# Tuning a minibinder against a DUF2345 protein

The target is a DUF2345 domain-containing protein from Paraburkholderia.

Target sequence: SLSAGGRLLASIRNGVRLFCVKAGMKLTAAGGDIDLKALRDSVNVLAKLNITHTANRITITAKDEVMINGGGSYTRWSAGEITSGTSGGFGVHAASRAFTGPDNQGKPMLPMTAPLREDLHFALSALAGEAHRYLNEPYELYKGDSKIGHGLTDEYGRIVVKDHRPGTSAYRVRLSNGGQFDLNVRDALNGSPDHTDRRTNRGERLV

Starting binder: MRRFVYEFEDGRVVTVERRDNRAGVRLGRRFAREHDPSIAAIQRPEDDSEDETSAVAFYITRDRVLEVDITYRRPRRR

Predicted structure:
């Protein structure tokens, strides 16, 4: 067994797999929260028998759609409509019922518990595509006019820009040798290269 | 055809020629599924000089493509 009186910390680059053949798995926080986050991809939950959620409040938020299907009977929430369908009965038991005009609580943004955080890694060389790199070179990192970090380039000539967020655009790297890299970063719309495609189509080649 | 240089976290480098930037990014997204971000850089000769080079790179993950305009100014000589 593993026991710690303080903290247990693990930082894993390539993945974690847990497999239990018998007796099951338990995850319990006697105090504090349990957070499950897939910041870029999906959380998938599958059980043969039951999935149970119990709390003082359960909030389900989706940018596009929530769908609950029970044996074919369903309710779907989307932008613009709520639809419930069944081949059987639809029963209502309530002290009162009301149907009023349109109302909504606003369309939710894609829920991120914190801004998407990415560490960007740039390999620095005197020319794009050249094999020669600046190894173990001291550097300063700026965002706009503000210094946000410093370090040494690694064994591959890389620097790290920590905590990059969507919309951040201008970084500057000053190497101790006097060299300077300006890195103007922007998101490509819908995951496609955008307006710069024409300039890169003019016969340039990466090494 | 365009040459794309994909660099992985373990330092491995793969160079592939692709039809256009869209094709290069599509392959980069496949690589990102197996590894963390890949970067392709394209040098733009119209903007280059002895003291300065320029390139466009694509930083690719499963969710995003970042376009990076890179300008390098060499250290002063002598």
């Amino acid at each position: 067994s593993l026991s710690a009186g303080g903290r247990l910390l693990a930082s894993i680059r390539n993945g974690v797999r847990l497999f239990c053949v018998k007796a099951g798995m338990k995850l319990t926080a006697a105090g504090g929260d349990i957070d499950l986050k897939a910041l870029r991809d999906s959380v998938n939950v599958l059980a043969k028998l039951n999935i149970t959620h119990t709390a003082n409040r359960i909030t389900i938020t989706a940018k596009d759609e929530v769908m609950i299907n029970g044996g074919g009977s369903y309710t779907r929430w989307s932008a613009g409509e709520i639809t419930s369908g069944t081949s059987g009965g639809f029963g209502v038991h309530a002290a009162s019922r009301a149907f009023t005009g349109p109302d909504n609580q606003g369309k939710p943004m894609l829920p991120m518990t914190a801004p998407l955080r990415e560490d960007l890694h740039f390999a620095l060389s005197a020319l794009a595509g050249e094999a020669h790199r600046y190894l173990n070179e001291p550097y300063e990192l700026y965002k706009g006019d503000s210094k946000i970090g410093h370090g040494l380039t690694d064994e591959y000539g890389r620097i790290v820009v920590k905590d990059h967020r969507p919309g951040t655009s201008a970084y500057r790297v000053r190497l101790s040798n006097g060299g300077q890299f300006d890195l103007n970063v922007r998101d490509a719309l819908n995951g496609s290269p955008d307006h710069t495609d024409r300039r890169t189509n003019r016969g340039e080649r990466l090494v | 055809m365009r040459r794309f240089v994909y660099e992985f976290e373990d330092g491995r480098v793969v160079t592939v020629e692709r039809r256009d930037n869209r094709a290069g990014v599509r392959l980069g997204r496949r690589f990102a599924r197996e590894h963390d971000p890949s970067i392709a850089a394209i040098q733009r000769p119209e903007d280059d000089s002895e003291d300065e080079t320029s390139a466009v790179a694509f930083y690719i993950t499963r969710d995003r493509v970042l376009e990076v305009d890179i300008t390098y100014r060499r250290p002063r000589r002598r």

All structures and binding effects here come from computation rather than measurement.

## The periphery of the interface

The first design is M1->Q/R2->A/I39->L. Binder R2 forms a salt bridge with target D197, I39 grazes target H121, and M1 has no lasting partner. The triple mutation compromises predicted affinity, so the starting binder remains the incumbent, the best design so far and the base for the next. No reliable pose emerges. Losing the salt bridge may contribute, but the swaps cannot be separated.

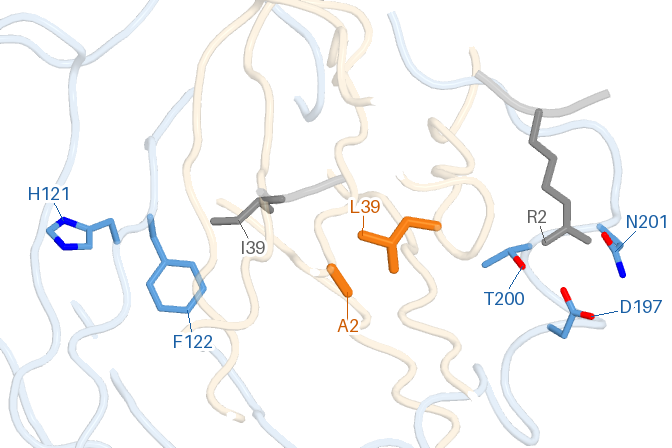
R2->A/I39->L overlaid on the incumbent's pose near target H121 and D197, with old side chains gray, new ones orange and target residues blue. The close-ups each come from a single predicted structure, whose polar contacts are dashed; the text counts only contacts that most of the models share.

In V25->S/I42->L, the binder's helical V25 rests against target P193, while I42 has no stable contact. This variant is predicted to reduce binding and is dropped. Its placement is uncertain, though polar serine plausibly suits the proline ring less well than valine.

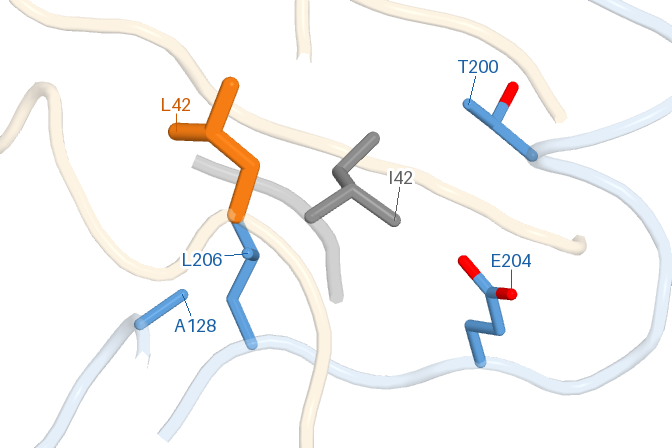
I42->L overlaid on the incumbent's pose near target A128, T200 and L206.

Next comes E7->D/D48->I. Binder E7 pairs with the charge of target R133, and D48 has no steady partner. Versus the incumbent, the design is predicted to bind better and takes over. D7 keeps the salt bridge as the pose shifts. The shorter acid may fit more comfortably, but the contacts, with none at I48, do not explain the gain.

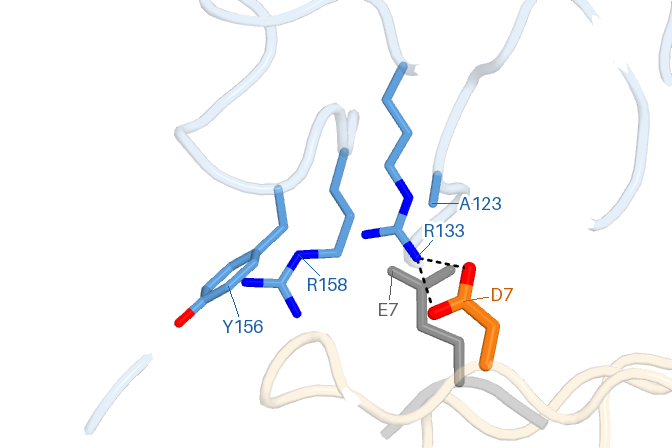
E7->D beside target R133, Y156 and R158.

## The paired strands around target R186

E9->R/N21->L/E67->L alters binder E9, which has a backbone hydrogen bond to target R158, and N21, which leans on target P193. Binder E67 engages target R186 through backbone pairing, packing and a salt bridge. The mutation severely compromises computed affinity and is discarded without a trustworthy pose. Removing acids near target arginines, and adding a positive charge, may be costly.

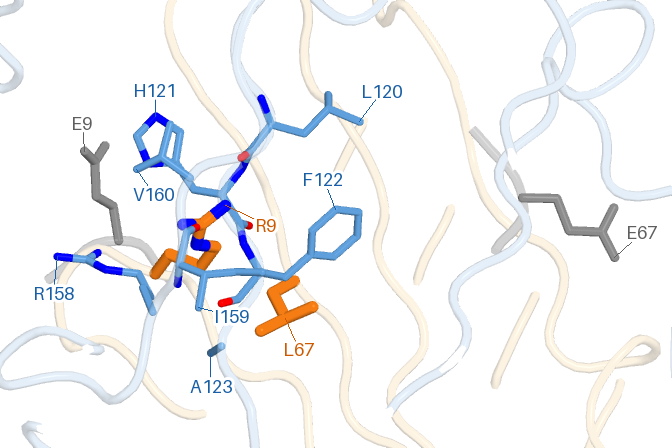
E9->R/E67->L overlaid on the incumbent's pose, with target H121, F122 and R158.

In A55->T/D63->W/I70->V, binder I70 sits against target L183, loop residue D63 skims target L39 and R40, and A55 has no regular contact. The variant improves modelled binding and becomes the incumbent. V70 still meets target L183, neither T55 nor W63 finds a steady partner, and the shifted pose loses binder R64's salt bridge to target D187. These contacts leave the benefit unexplained.

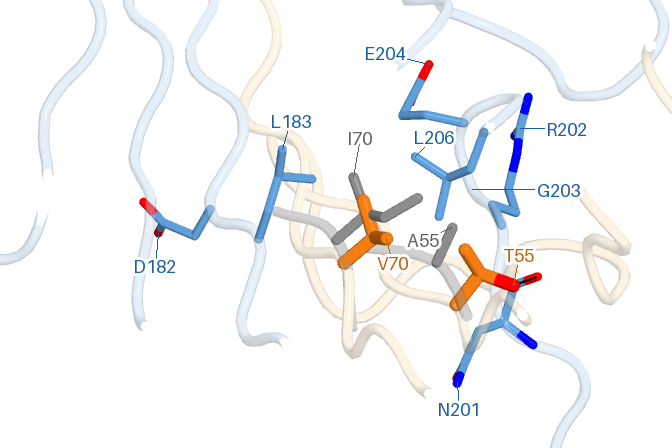
A55->T/I70->V with target D182, L183 and E204.

D10->E/I39->V/E67->Q revisits binder E67 at target R186. Binder D10 has a backbone hydrogen bond to target Y156, and I39 now lacks a stable contact. Versus the incumbent, this design is expected to bind far worse and is set aside. No dependable pose results, but neutral glutamine cannot keep the salt bridge and may offer little in exchange.

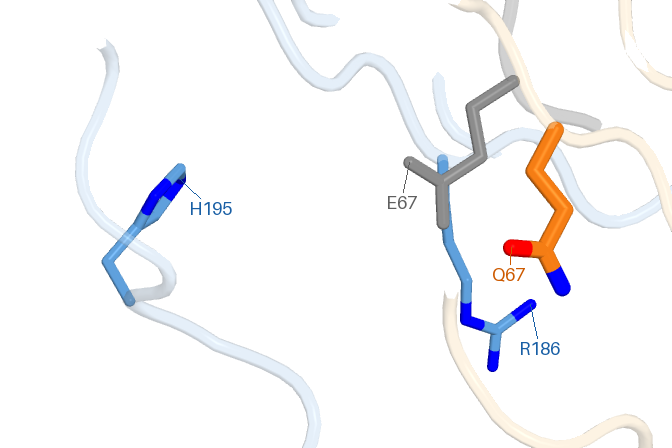
E67->Q beside target R186 and H195.

With N21->D/A40->T/E67->I, only binder E67 starts with a steady partner, again target R186. The mutation boosts predicted affinity and is carried forward. I67 keeps the backbone pairing and nestles against target R186, A188 and H195. D21 brushes target P193 and H195, and T40 brushes target H121. The pose moves, bringing binder F58 onto target H195 and breaking binder D7's salt bridge.

An acid at 67 is therefore dispensable. Isoleucine branches at its beta carbon, which favors strands and might explain why it fares differently from leucine, although the accompanying swaps differ too.

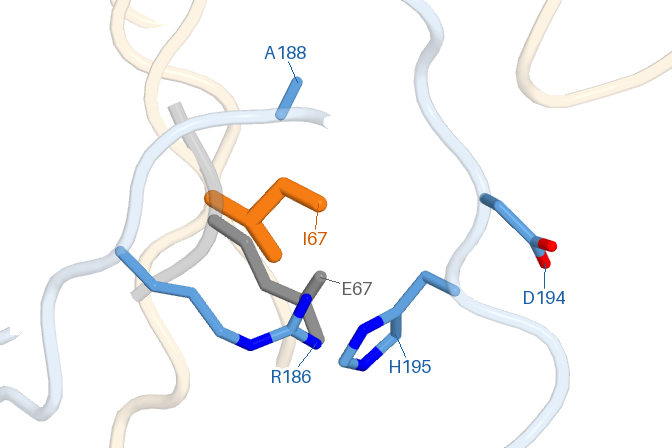
E67->I among target R186, A188, D194 and H195.

## Side chains along the pairing strand

I67->Y/V68->W enlarges neighbors on opposite faces of the binder strand. I67 touches target R186, A188 and H195, and V68 touches target F122, L183 and V185. The variant sharply reduces predicted binding and is not kept. W68 reaches further, to target H164 and Y171, but Y67 trades target A188 and H195 for D187, and binder V65 loses its backbone bond to target A188. The added bulk probably disturbs the strand pairing.

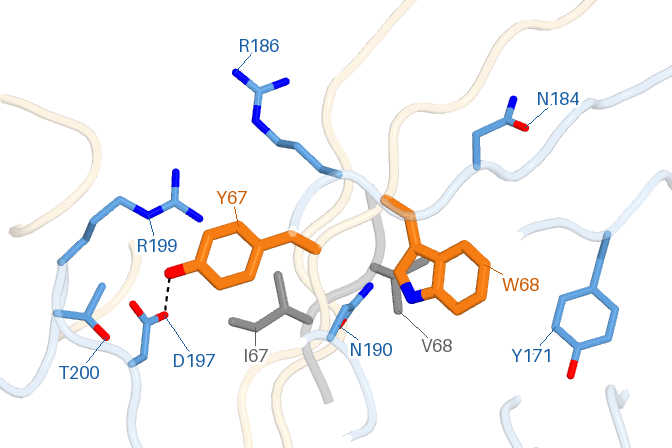
I67->Y/V68->W near target Y171, N184 and R186.

In D7->N/L66->A/I67->L, binder D7 lies against target A123, L66 against target L120, V185 and D187, and I67 in its niche by target H195. Versus the incumbent, the design is computed to bind worse and is dropped. N7 hydrogen-bonds to target R133, A66 retains only target D187, and L67 keeps its backbone bond but turns its packing to target T200. Lost hydrophobic coverage is a likely cause.

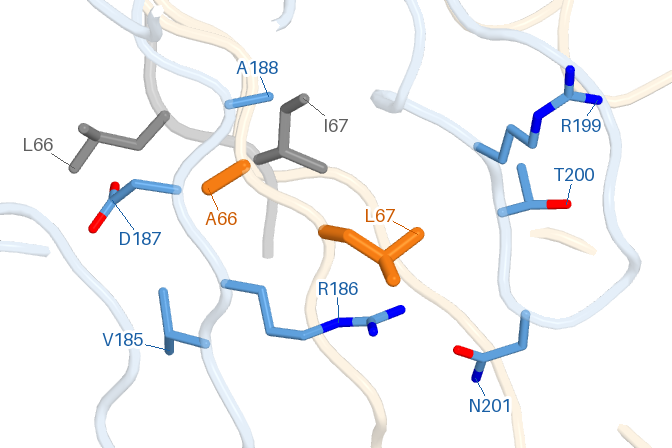
L66->A/I67->L near target V185, R186, D187 and T200.

R33->N/Y59->F/I67->M changes I67 again, along with binder R33, which has no lasting contact, and Y59, which covers target L120, H121 and F122 and hydrogen-bonds to the H121 backbone. The mutation greatly compromises modelled affinity, so the incumbent stays. F59 loses that bond and target F122, while M67 holds only target R186. Both the missing hydroxyl and the flexible methionine could contribute.

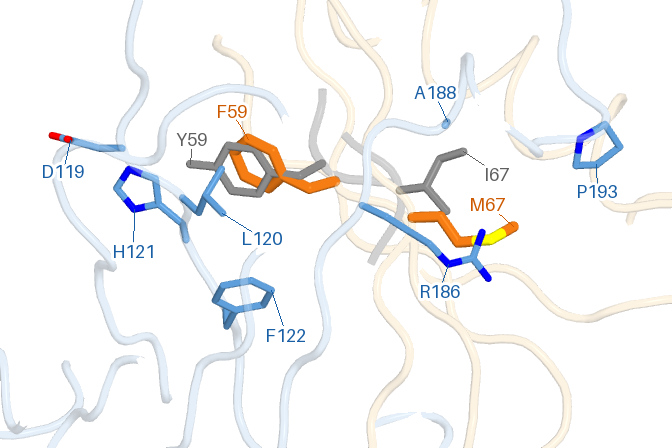
Y59->F/I67->M with target L120, H121, F122 and R186.

For V25->L/L66->R/R76->L, binder V25 starts on target P193 and L66 on target L120, V185 and D187, while R76 has no steady partner. The variant reduces expected binding and is set aside. L25 and R66 keep those contacts, and R66 adds salt bridges to target E118 and D187. However, the pose shifts, parting binder R22 from target P193 and binder V56 from target H195. The new charge pairs may not repay that loss or the cost of placing a charge against hydrophobic residues.

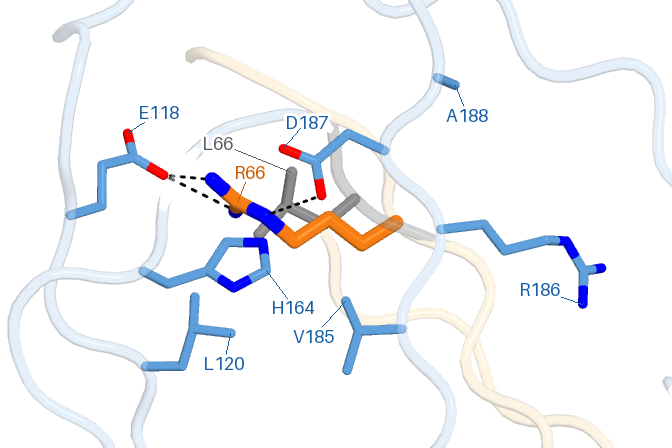
L66->R among target E118, L120, V185 and D187.

## The strand from end to end

In P37->A/I42->N/R64->K, binder R64 lies against target E118, forms a salt bridge with it and hydrogen-bonds to the backbone of target P115. I42 grazes target A126 and L127, and P37 has no stable contact. Versus the incumbent, this design is predicted to bind better and replaces it. K64 keeps just the salt bridge, and neither A37 nor N42 engages steadily. Elsewhere, binder V5 settles on target A128 and G129, and binder D7 regains target R133. These may help, but other contacts disappear, leaving the cause unclear.

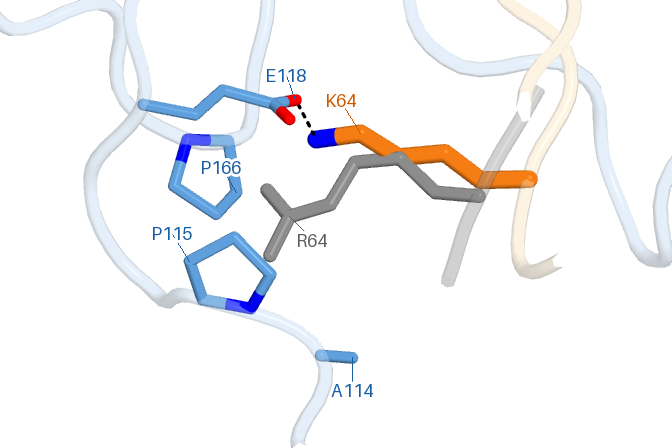
R64->K beside target A114, P115 and E118.

D36->N/I67->F/V68->A returns to binder I67, on target R186, A188 and H195, and V68, on target F122, L183 and V185. D36 has no regular partner. The mutation heavily compromises predicted affinity and is discarded. F67 retains only target R186, and A68 only target V185. Alanine probably underfills a site that tryptophan crowds, though both come with an aromatic at 67 that may share the blame.

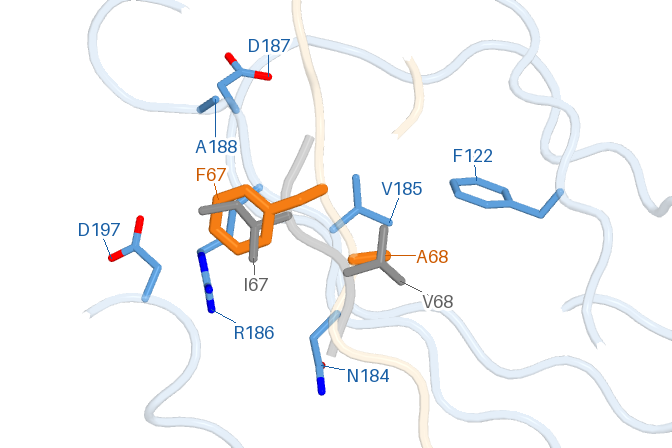
I67->F/V68->A near target F122, V185, R186 and A188.

E9->Q/I67->F/D69->V combines the same swap at 67 with changes to binder E9, backbone-bonded to target R158, and D69, which pairs with the backbone of target N184 and the charge of target R186. The variant greatly reduces computed binding and is dropped, with no convincing pose. The ring may fit poorly, and valine cannot replace the salt bridge.

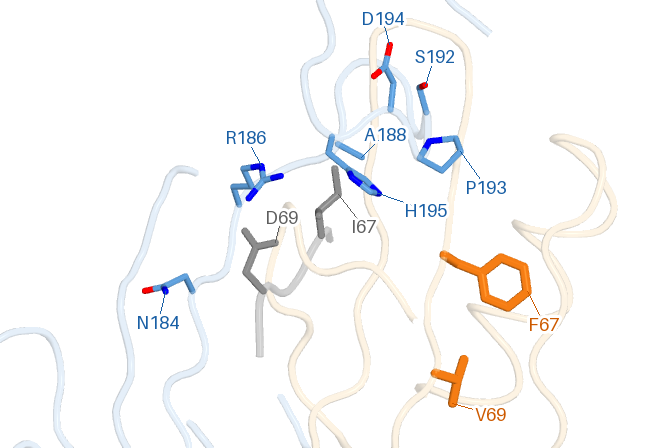
I67->F/D69->V overlaid on the incumbent's pose near target N184, R186 and H195.

In R29->K/V70->N/Y72->F, binder R29 skims target N190 and G191, and V70 rests on target L183. Y72 lies against target A126 and F181 and hydrogen-bonds to target Y134. Versus the incumbent, the design is predicted to bind far worse and is not kept. Its pose is unresolved, but a polar amide against leucine and the loss of tyrosine's hydroxyl are both plausible penalties.

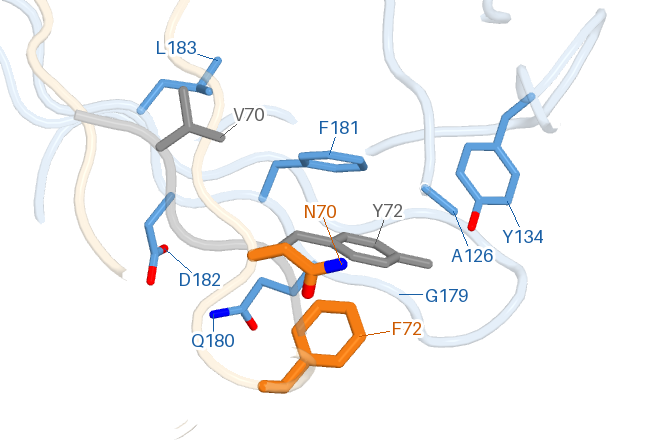
V70->N/Y72->F overlaid on the incumbent's pose near target Y134, F181 and L183.

## What this target wants from a binder

The best design overall carries E7->D/N21->D/P37->A/A40->T/I42->N/D48->I/A55->T/D63->W/R64->K/E67->I/I70->V and is predicted to bind far better than the start.

Final binder: MRRFVYDFEDGRVVTVERRDDRAGVRLGRRFAREHDASITANQRPEDISEDETSTVAFYITRWKVLIVDVTYRRPRRR

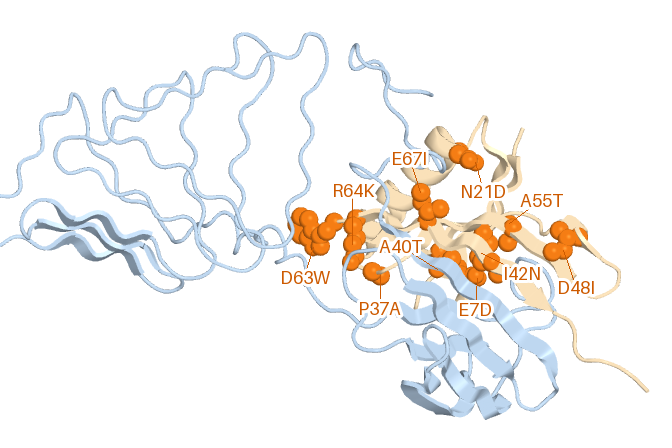
The final complex, with the target pale blue, the binder pale orange and side chains that differ from the start as orange spheres.

The predictions favor a binder strand, V65 to R73, whose backbone pairs with the target from A188 back to Q180. Since no swap is tested alone, the side-chain preferences are inferences. Along that strand they point to medium-sized aliphatic residues: leucine at 66, isoleucine at 67, and valine at 68 and 70. Beside it, binder Y59 and Y72 combine packing with hydrogen bonds to target H121 and Y134, while binder V25 and F58 cover target P193. The favored charges are acids at binder 7 and 69, facing target R133 and R186, and a base at 64, facing target E118.

The predictions argue against aromatics, leucine, methionine or glutamine at 67, much larger or smaller residues at 68, alanine or arginine at 66, polar residues at 25 or 70, and removing the hydroxyl at 59 or 72.